Substitutions in a minibinder designed against a Microbacterium PD-(D/E)XK nuclease family protein

The target was a PD-(D/E)XK nuclease family protein from Microbacterium, possibly a single domain of it.

Target sequence: MEQRSGLVGDGTSPDDVLWHDDDELAHGDAVGMTSESDADLRRLQEAFLASEWARLQPLEVETEIDVTMADALGDGSPHVVICKLDAVYRRGDRIEIVDWKTGRAPRTAAEREERMVQLRLYRAAYHARHGVPLESIDVVLFYVADGLILRD

Starting binder sequence: MSILARLLADEPSRIFIVNPDKNEAILLSGDNIEIVGDGSESVDDIVDAWRSFLDRGRDRSKRELIEYAREARDQ

Co-folded model of the target and the binder:
């Protein structure tokens, strides 16, 4: 897995090009429902800026974890887990992993439980990669437009 | 089926789980778990395709939120 630390290359190519060669300049947004998309974007920005996370300094943003886990799926077989986390915060002695969802919030408890599977894998991967005890890692789904905060 | 076709069919996933013994990958997409790759593609090629897709991801709303957080981190 040492070759997976090729994460080093992340900062050299896409950022230099994407903002000016983005599909936005190629009229992707202009073809869609642009005025509705802009209003939706502004609503999401306002909701995020009103949230607690807008006032916190994250420890990591868009960090990738690449780790071999002995039992990632509960089937006794080792797997390589590769994930990219939106944001990680230090809250006192605890780690908080937050995933910002820009889509609709799930409407039932069963749907919410299913969505939390992703965050439980984030917690396990973070634990395996960094050695933080599982019980010291909190995971949060934040459905930004709805203001819904789900914790495990 | 190619990894890119799977990613385009559903909401982008940020978790990719690779079984190196079977040359298979598991893609979490929303609340679904899908096995992709049929053993004909190498694990490394599958991972590179996934990373390339994430780098080109175009959820404008999510990207804006990430930039707010990145600016706060760099303060």
């Amino acid at each position: 897995m040492e070759q997976r630390s090729g994460l080093v290359g992340d900062g050299t190519s896409p950022d230099d090009v994407l903002w000016h060669d983005d599909d936005e300049l190629a009229h992707g947004d202009a073809v869609g429902m642009t005025s509705e998309s802009d209003a939706d974007l502004r609503r999401l920005q306002e909701a995020f800026l009103a949230s607690e996370w807008a006032r916190l300094q994250p420890l990591e943003v868009e960090t990738e974890i690449d780790v071999t886990m002995a039992d990632a799926l509960g089937d006794g077989s080792p797997h390589v887990v590769i994930c990219k986390l939106d944001a990680v915060y230090r809250r006192g002695d605890r780690i908080e992993i937050v995933d910002w969802k820009t889509g609709r919030a799930p409407r039932t408890a069963a749907e919410r439980e299913e969505r939390m599977v992703q965050l439980r894998l984030y917690r396990a991967a973070y634990h395996a990669r960094h050695g933080v005890p599982l019980e010291s890692i909190d995971v949060v789904l934040f459905y930004v437009a709805d203001g819904l905060i789900l914790r495990d | 089926m190619s990894i890119l076709a799977r990613l385009l069919a559903d909401e982008p996933s940020r978790i990719f789980i690779v079984n190196p013994d079977k040359n298979e990958a598991i893609l979490l997409s929303g609340d679904n778990i899908e096995i992709v790759g049929d053993g004909s593609e190498s694990v490394d090629d599958i991972v590179d395709a996934w990373r390339s897709f994430l780098d080109r991801g175009r959820d404008r709303s999510k990207r804006e939120l990430i930039e707010y957080a990145r600016e706060a981190r760099d303060q």

Nothing here was measured; all structures and effects on binding are computed predictions.

In the first step, Asp59Asn/Lys62Asp was scored against the reference (the best design so far, initially the starting binder), and its predicted binding was judged worse. Binder loop residue Asp59 had hydrogen-bonded to target Thr102. Lys62, in the binder's third helix, had formed salt bridges with target Asp86 and Asp99 and a hydrogen bond to the Trp100 backbone. The variant could not be placed reliably, possibly because Asp62 was repelled by this acidic patch.

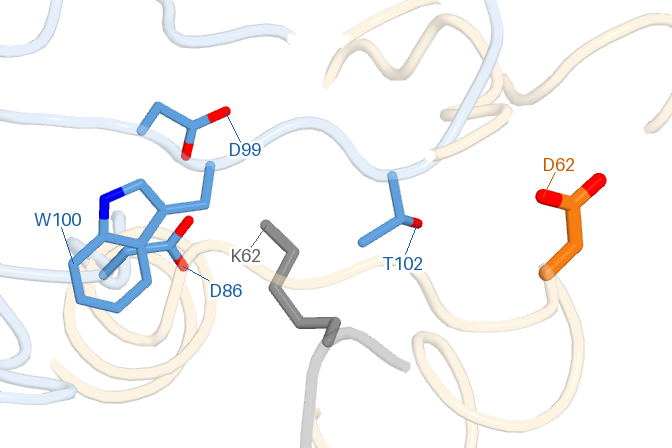
Lys62Asp near target Asp86, Asp99, Trp100 and Thr102, with the variant laid onto the earlier pose (old side chain gray, new orange, target residues blue). These views use one predicted model apiece and draw its polar contacts as dashes; the text counts only contacts that most of the models share.

One would expect Ile15Gln/Ala69His to bind more weakly than the reference. Ile15, in the binder's first strand, had rested against target Cys83, Gln118, Leu121 and Tyr122, and Ala69, in the third helix, against target Val61 and Trp100. Again no dependable pose emerged. A polar amide among largely nonpolar neighbours, or a ring in a space that fitted a methyl group, could each have been responsible.

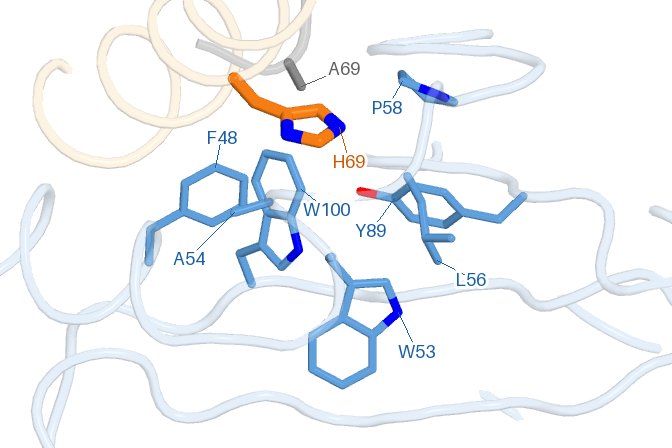
Ala69His among target residues including Phe48, Pro58 and Trp100.

With Phe16Leu/Leu54Tyr in place, the binder was predicted to bind better, and this variant became the reference. Leu16 preserved the first strand's backbone pairing and side-chain contact with target Ile82. In the second helix, Leu54 had made no consistent contact, whereas Tyr54 lay against target Glu62 and Lys84, whose long side chains can support an aromatic ring. The pose shifted, bringing binder Arg58 onto target Glu62, while binder Asp55 and Lys62 lost salt bridges to target Lys84 and Asp99, respectively.

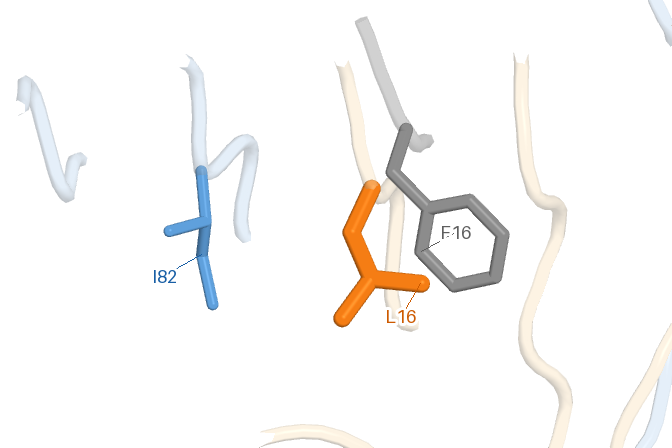
Phe16Leu beside target Ile82.

Asp59Phe/Arg73Leu was scored next, and its computed binding was worse. Binder Phe59 lost the hydrogen bond to target Thr102 and found no replacement. Near the end of the third helix, Leu73 retained the backbone hydrogen bond to target Gln57 and contact with Pro58, but no longer reached Val61. Binder Leu65 also left target Trp100, suggesting that this helix was less well seated.

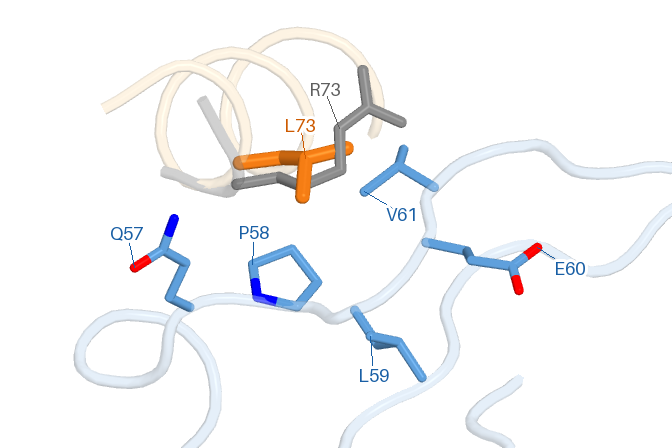
Arg73Leu beside target Gln57, Pro58 and Val61.

Arg58Trp/Arg73Phe would likewise be expected to bind more weakly. In the binder loop, Trp58 still touched target Glu62 but could not reproduce the arginine's salt bridge. Phe73 kept only target Pro58, losing Gln57 and Val61. The long, flexible Arg73 may fit this surface better than a hydrophobic replacement, although neither step changed it alone.

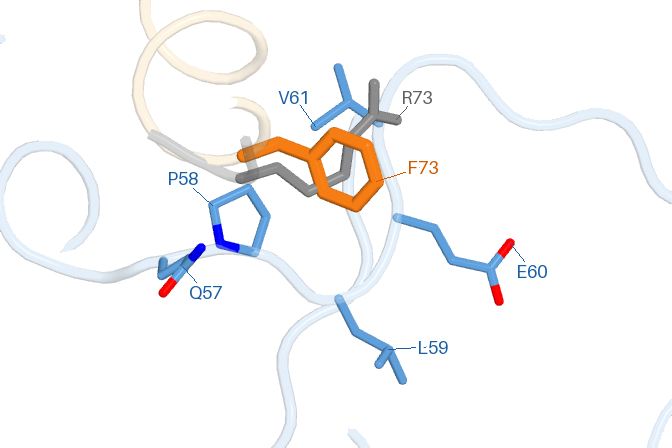
Arg73Phe beside target Gln57, Pro58 and Val61.

With Pro12Ser/Leu65Phe, predicted binding was about the same, and the reference was retained. Binder loop residue 12, previously without lasting contacts, now grazed target Lys101. In the third helix, Phe65 kept the leucine's contacts with target Phe48 and Trp100 and added Leu44, Thr102 and Val144. This hydrophobic site appeared to have room for a ring, though any benefit may have been offset by losses such as the salt bridge from binder Asp31 to target Arg115.

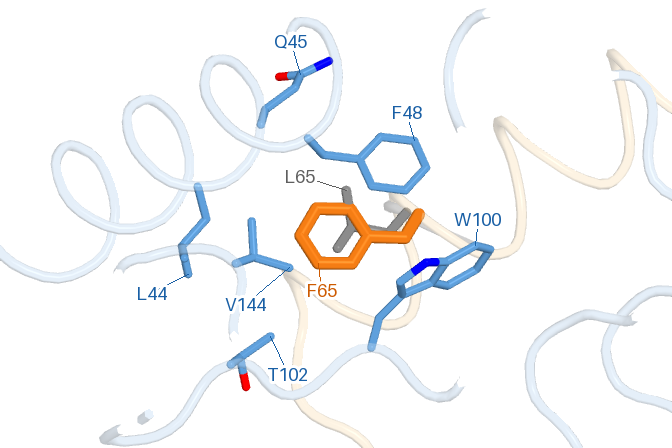
Leu65Phe among target Leu44, Phe48, Trp100, Thr102 and Val144.

The computed binding of Arg14Lys/Leu16Ile/Ala25Val was also judged equivalent, and the variant was not adopted. Lys14, in the loop before the binder's first strand, kept backbone pairing with target Lys84 and salt bridges to Asp86 and Asp99. Ile16 met target Ile82 as leucine had, and position 25, in the second strand, stayed out of contact. Conserved charge and hydrophobicity probably explained the lack of change.

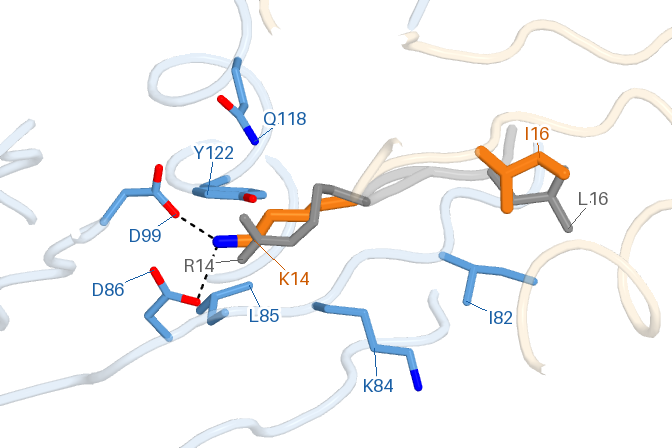
Arg14Lys and Leu16Ile with target Ile82, Lys84, Asp86 and Asp99.

One would expect weaker binding from Lys22Arg/Leu65Ala. Binder loop position 22 had no stable contact in either form. Ala65 still touched target Trp100 but lost Phe48, and binder Tyr54 and Arg58 slipped off target Glu62. The likeliest cause was that alanine underfilled a site that had accommodated both leucine and phenylalanine.

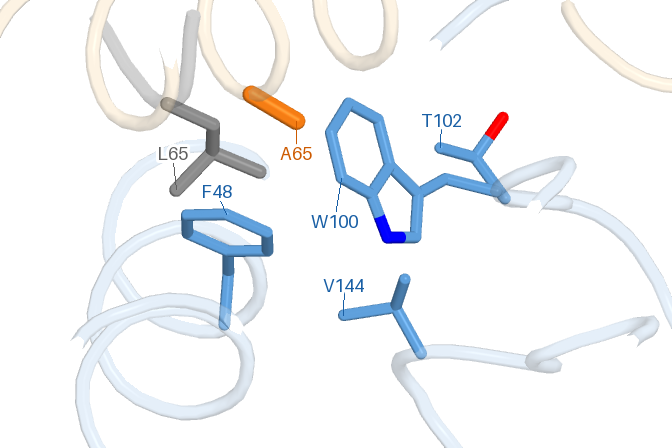
Leu65Ala near target Phe48, Trp100, Thr102 and Val144.

With Glu11Tyr/Asp31Glu, both in binder loops, the model suggested essentially unchanged binding, and the reference stood. Position 11 made no persistent contact before or after. Glu31 exchanged the salt bridge with target Arg115 for packing and a backbone hydrogen bond with Glu114, at the price of bringing like charges together. These effects may have cancelled.

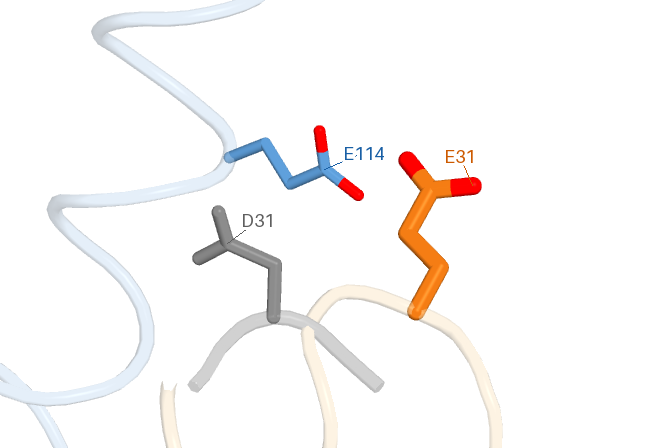
Asp31Glu beside target Glu114, with the old binder laid onto the new pose.

Leu16Phe/Gly57Arg was scored as equivalent in predicted binding and was not kept. Binder Phe16 maintained backbone pairing with target Ile82 but lost side-chain contact with it. At the end of the second helix, Arg57 only brushed target Trp19, where glycine had made no contact. That phenylalanine could return without evident cost suggested that Tyr54 had supplied much of the earlier gain.

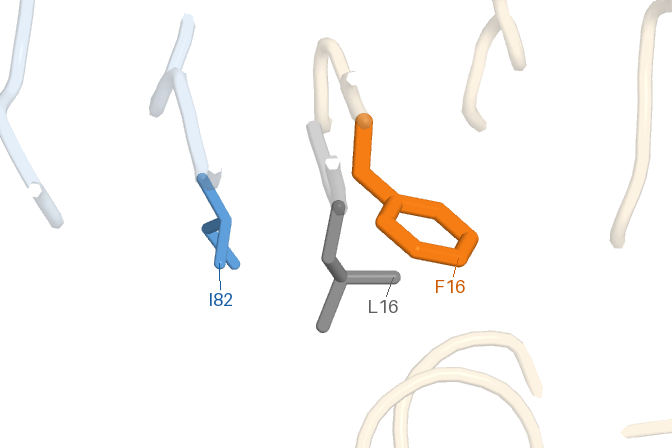
Leu16Phe beside target Ile82.

Arg14Ser/Trp50Tyr would be expected to bind far more tightly, and it became the reference. Binder Ser14 gave up the arginine's hydrogen bonds to target Lys84 and salt bridges to Asp86 and Asp99, and only skimmed Gln118. In the second helix, Trp50 had covered target Ile82, Cys83 and Lys84; Tyr50 lay against Ile82 and hydrogen-bonded to its backbone. In the shifted pose, binder Glu11 formed a salt bridge with target Lys101, and binder Ser13 made backbone hydrogen bonds with target Gln118 and Tyr122. Smaller side chains may have let this loop settle more favorably, but the contribution of each substitution was not isolated.

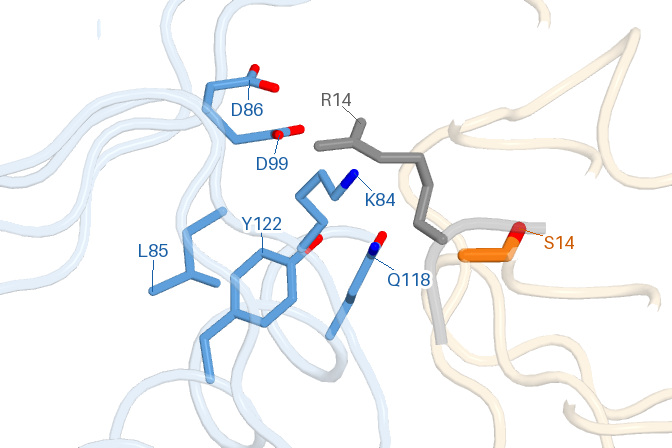
Arg14Ser among target Lys84, Asp86, Asp99, Gln118 and Tyr122.

With Val47Ile/Glu64Ser/Glu71Lys added, predicted binding improved again, and all were carried forward. Ile47, in the binder's second helix, stayed against target Ile82. In the third helix, Ser64 kept the hydrogen bond to target Gln45 but lost Leu41, while position 71 remained out of contact. Binder Tyr54 gained packing and a hydrogen bond with target Glu62, and binder Leu65 reached target Leu44. A larger hydrophobic group at 47, or less negative charge near an acidic target, could have helped.

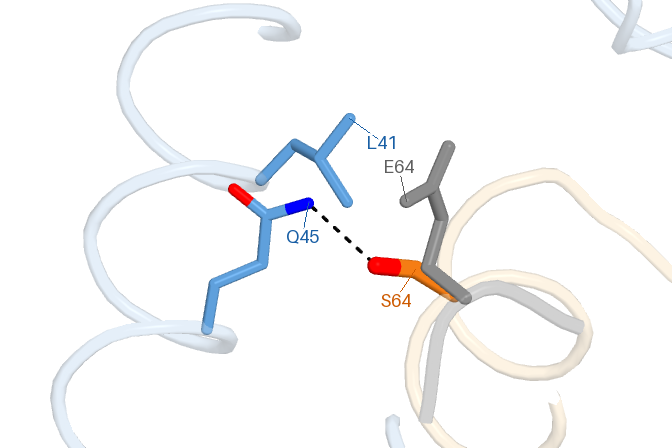
Glu64Ser near target Leu41 and Gln45.

Ile17Ala/Ala72Arg was scored against the new reference, and its computed binding was worse. Ile17, in the binder's first strand, had contacted target Leu73, His79 and Leu121; alanine reached only His79. Ala72, in the third helix, had lightly touched target Leu56, Gln57 and Pro58, whereas Arg72 engaged Arg55 and Gln57. These additions apparently did not compensate for the lost hydrophobic packing and the broken salt bridge between binder Glu11 and target Lys101.

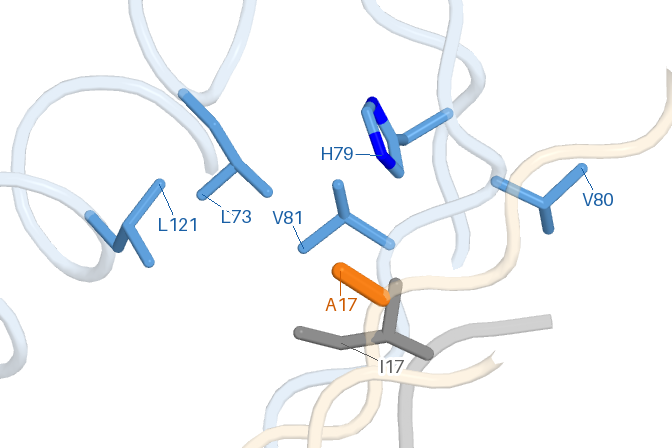
Ile17Ala near target Leu73, His79 and Leu121.

One would expect Tyr68Pro/Ala72Val to bind more weakly as well. Binder Pro68 retained the tyrosine's contacts with target Gln45 and Leu49 but lost Phe48, and Val72 made no lasting contact. Proline lacks both the aromatic ring and a backbone amide hydrogen, so it may have distorted the third helix while reducing its packing.

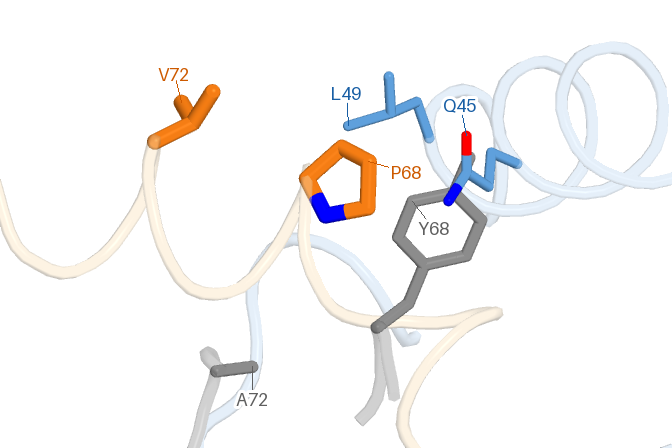
Tyr68Pro and Ala72Val with target Gln45 and Leu49, the old binder laid onto the new pose.

With Leu16Asn/Pro20Glu/Ala72Leu, predicted binding was far worse. Binder Asn16 kept backbone pairing with target Ile82 but lost side-chain contact. Loop residue Glu20 touched target Val80 as proline had, and Leu72 moved onto target Ala54. Binder Glu11 and Ser13 lost their bonds to target Lys101 and Asp99. A polar amide was probably a poor partner for Ile82, although the other substitutions may have contributed.

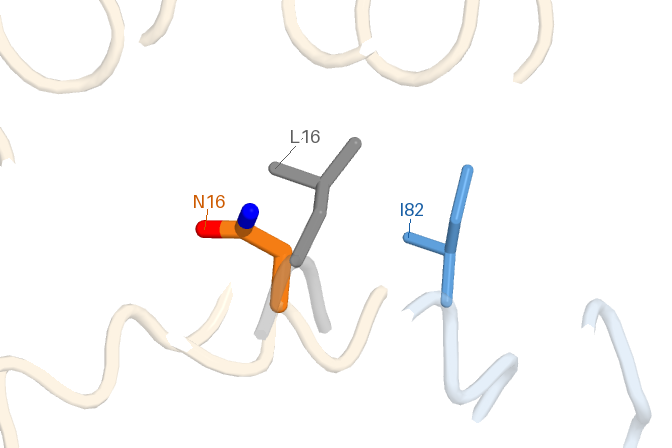
Leu16Asn beside target Ile82.

The computed binding of Asp10Glu/Leu16Val was also judged far worse. Position 10, in the binder's first helix, had no consistent contact with either side chain. Val16 retained backbone pairing but no longer lay against target Ile82, and the same Glu11 and Ser13 bonds were lost. Valine may have been too short to support the reference pose.

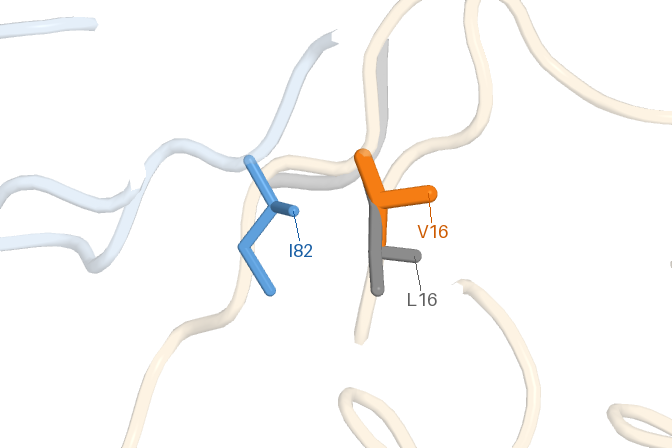
Leu16Val, from the Asp10Glu/Leu16Val variant, beside target Ile82.

Leu16Val/Asp31Glu would be expected to bind more weakly. Here binder Val16 did touch target Ile82, while Glu31 lost the aspartate's contact with target Glu114, and binder Ser13 lost hydrogen bonds to target Asp99 and Gln118. Asp31Glu had been tolerated in an earlier background, so suspicion fell on the recurring valine. Loss of Ile82 contact could not, however, explain both results.

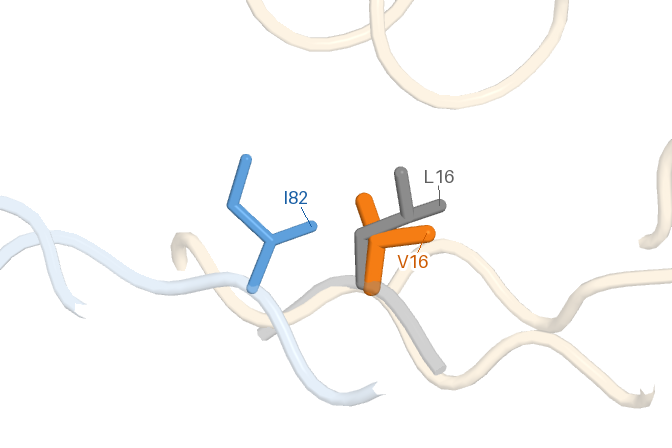
Leu16Val, from the Leu16Val/Asp31Glu variant, beside target Ile82.

With Leu16Ile/Arg60Gly/Lys62Trp, the binder was predicted to bind far worse. Ile16 kept its contacts with target Ile82, as it had earlier. At the start of the third helix, Gly60 lost the arginine's contact with target Met33 and salt bridge to Asp38, and Trp62 lost the lysine's bonds to target Asp86 and the Trp100 backbone. Binder Ile3 now met target Phe48, Val61 and Trp100, implying a substantial rearrangement. Removal of these positive charges was the more likely cause.

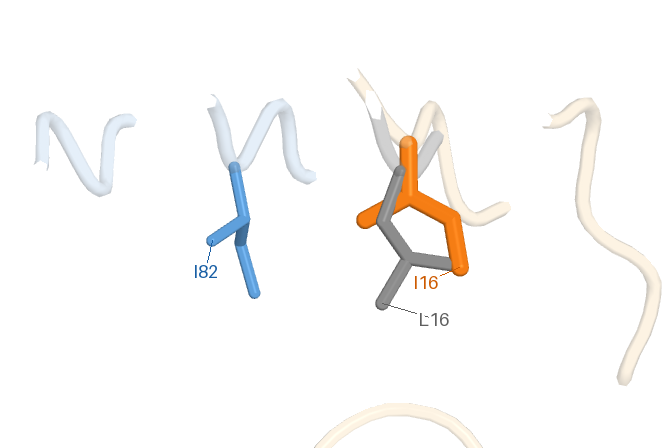
Leu16Ile beside target Ile82.

The best design overall carried Arg14Ser/Phe16Leu/Val47Ile/Trp50Tyr/Leu54Tyr/Glu64Ser/Glu71Lys. It was predicted to bind far better than the starting binder, with a confidently modelled interface.

Final binder sequence: MSILARLLADEPSSILIVNPDKNEAILLSGDNIEIVGDGSESVDDIIDAYRSFYDRGRDRSKRSLIEYARKARDQ

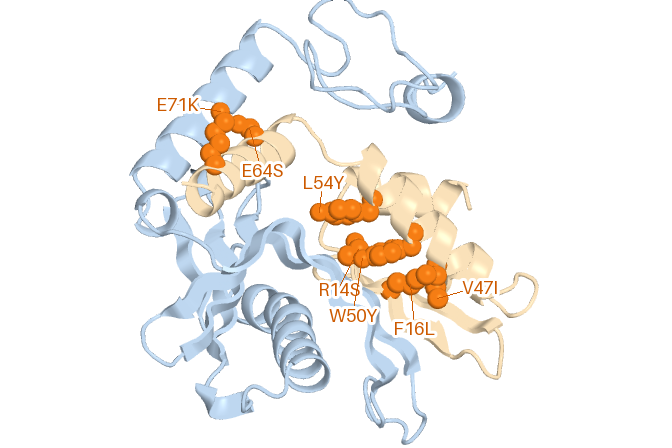
The whole final complex, with the target pale blue, the binder pale orange and side chains differing from the start as orange spheres.

The predictions favored a binder strand paired through Leu16 and Val18 with target Ile82 and Val80, with hydrophobic Ile15 and Ile17 reaching target Leu121 and its neighbours. Leucine was the best-supported choice at binder position 16, though isoleucine and phenylalanine were tolerated before Arg14Ser/Trp50Tyr. That pair gave the largest gain, with the loop at 11 to 13 engaging the target. Binder Ile47 and Tyr50 covered target Ile82, and Tyr54 lay against target Glu62 and Lys84.

In the binder's third helix, the predictions favored a large hydrophobic residue at 65 and tyrosine at 68 against target Phe48, with alanine at 69 and 72 and arginine at 73. Positive side chains at binder positions 58, 60 and 62 matched target Glu62, Asp38 and Asp86, respectively. Because substitutions were always combined, these assignments remain inferences. With that caveat, the predictions argued against removing those charges, placing polar residues at 15 or 16, shortening 16, 17 or 65, enlarging 69 or 72, and introducing proline at 68.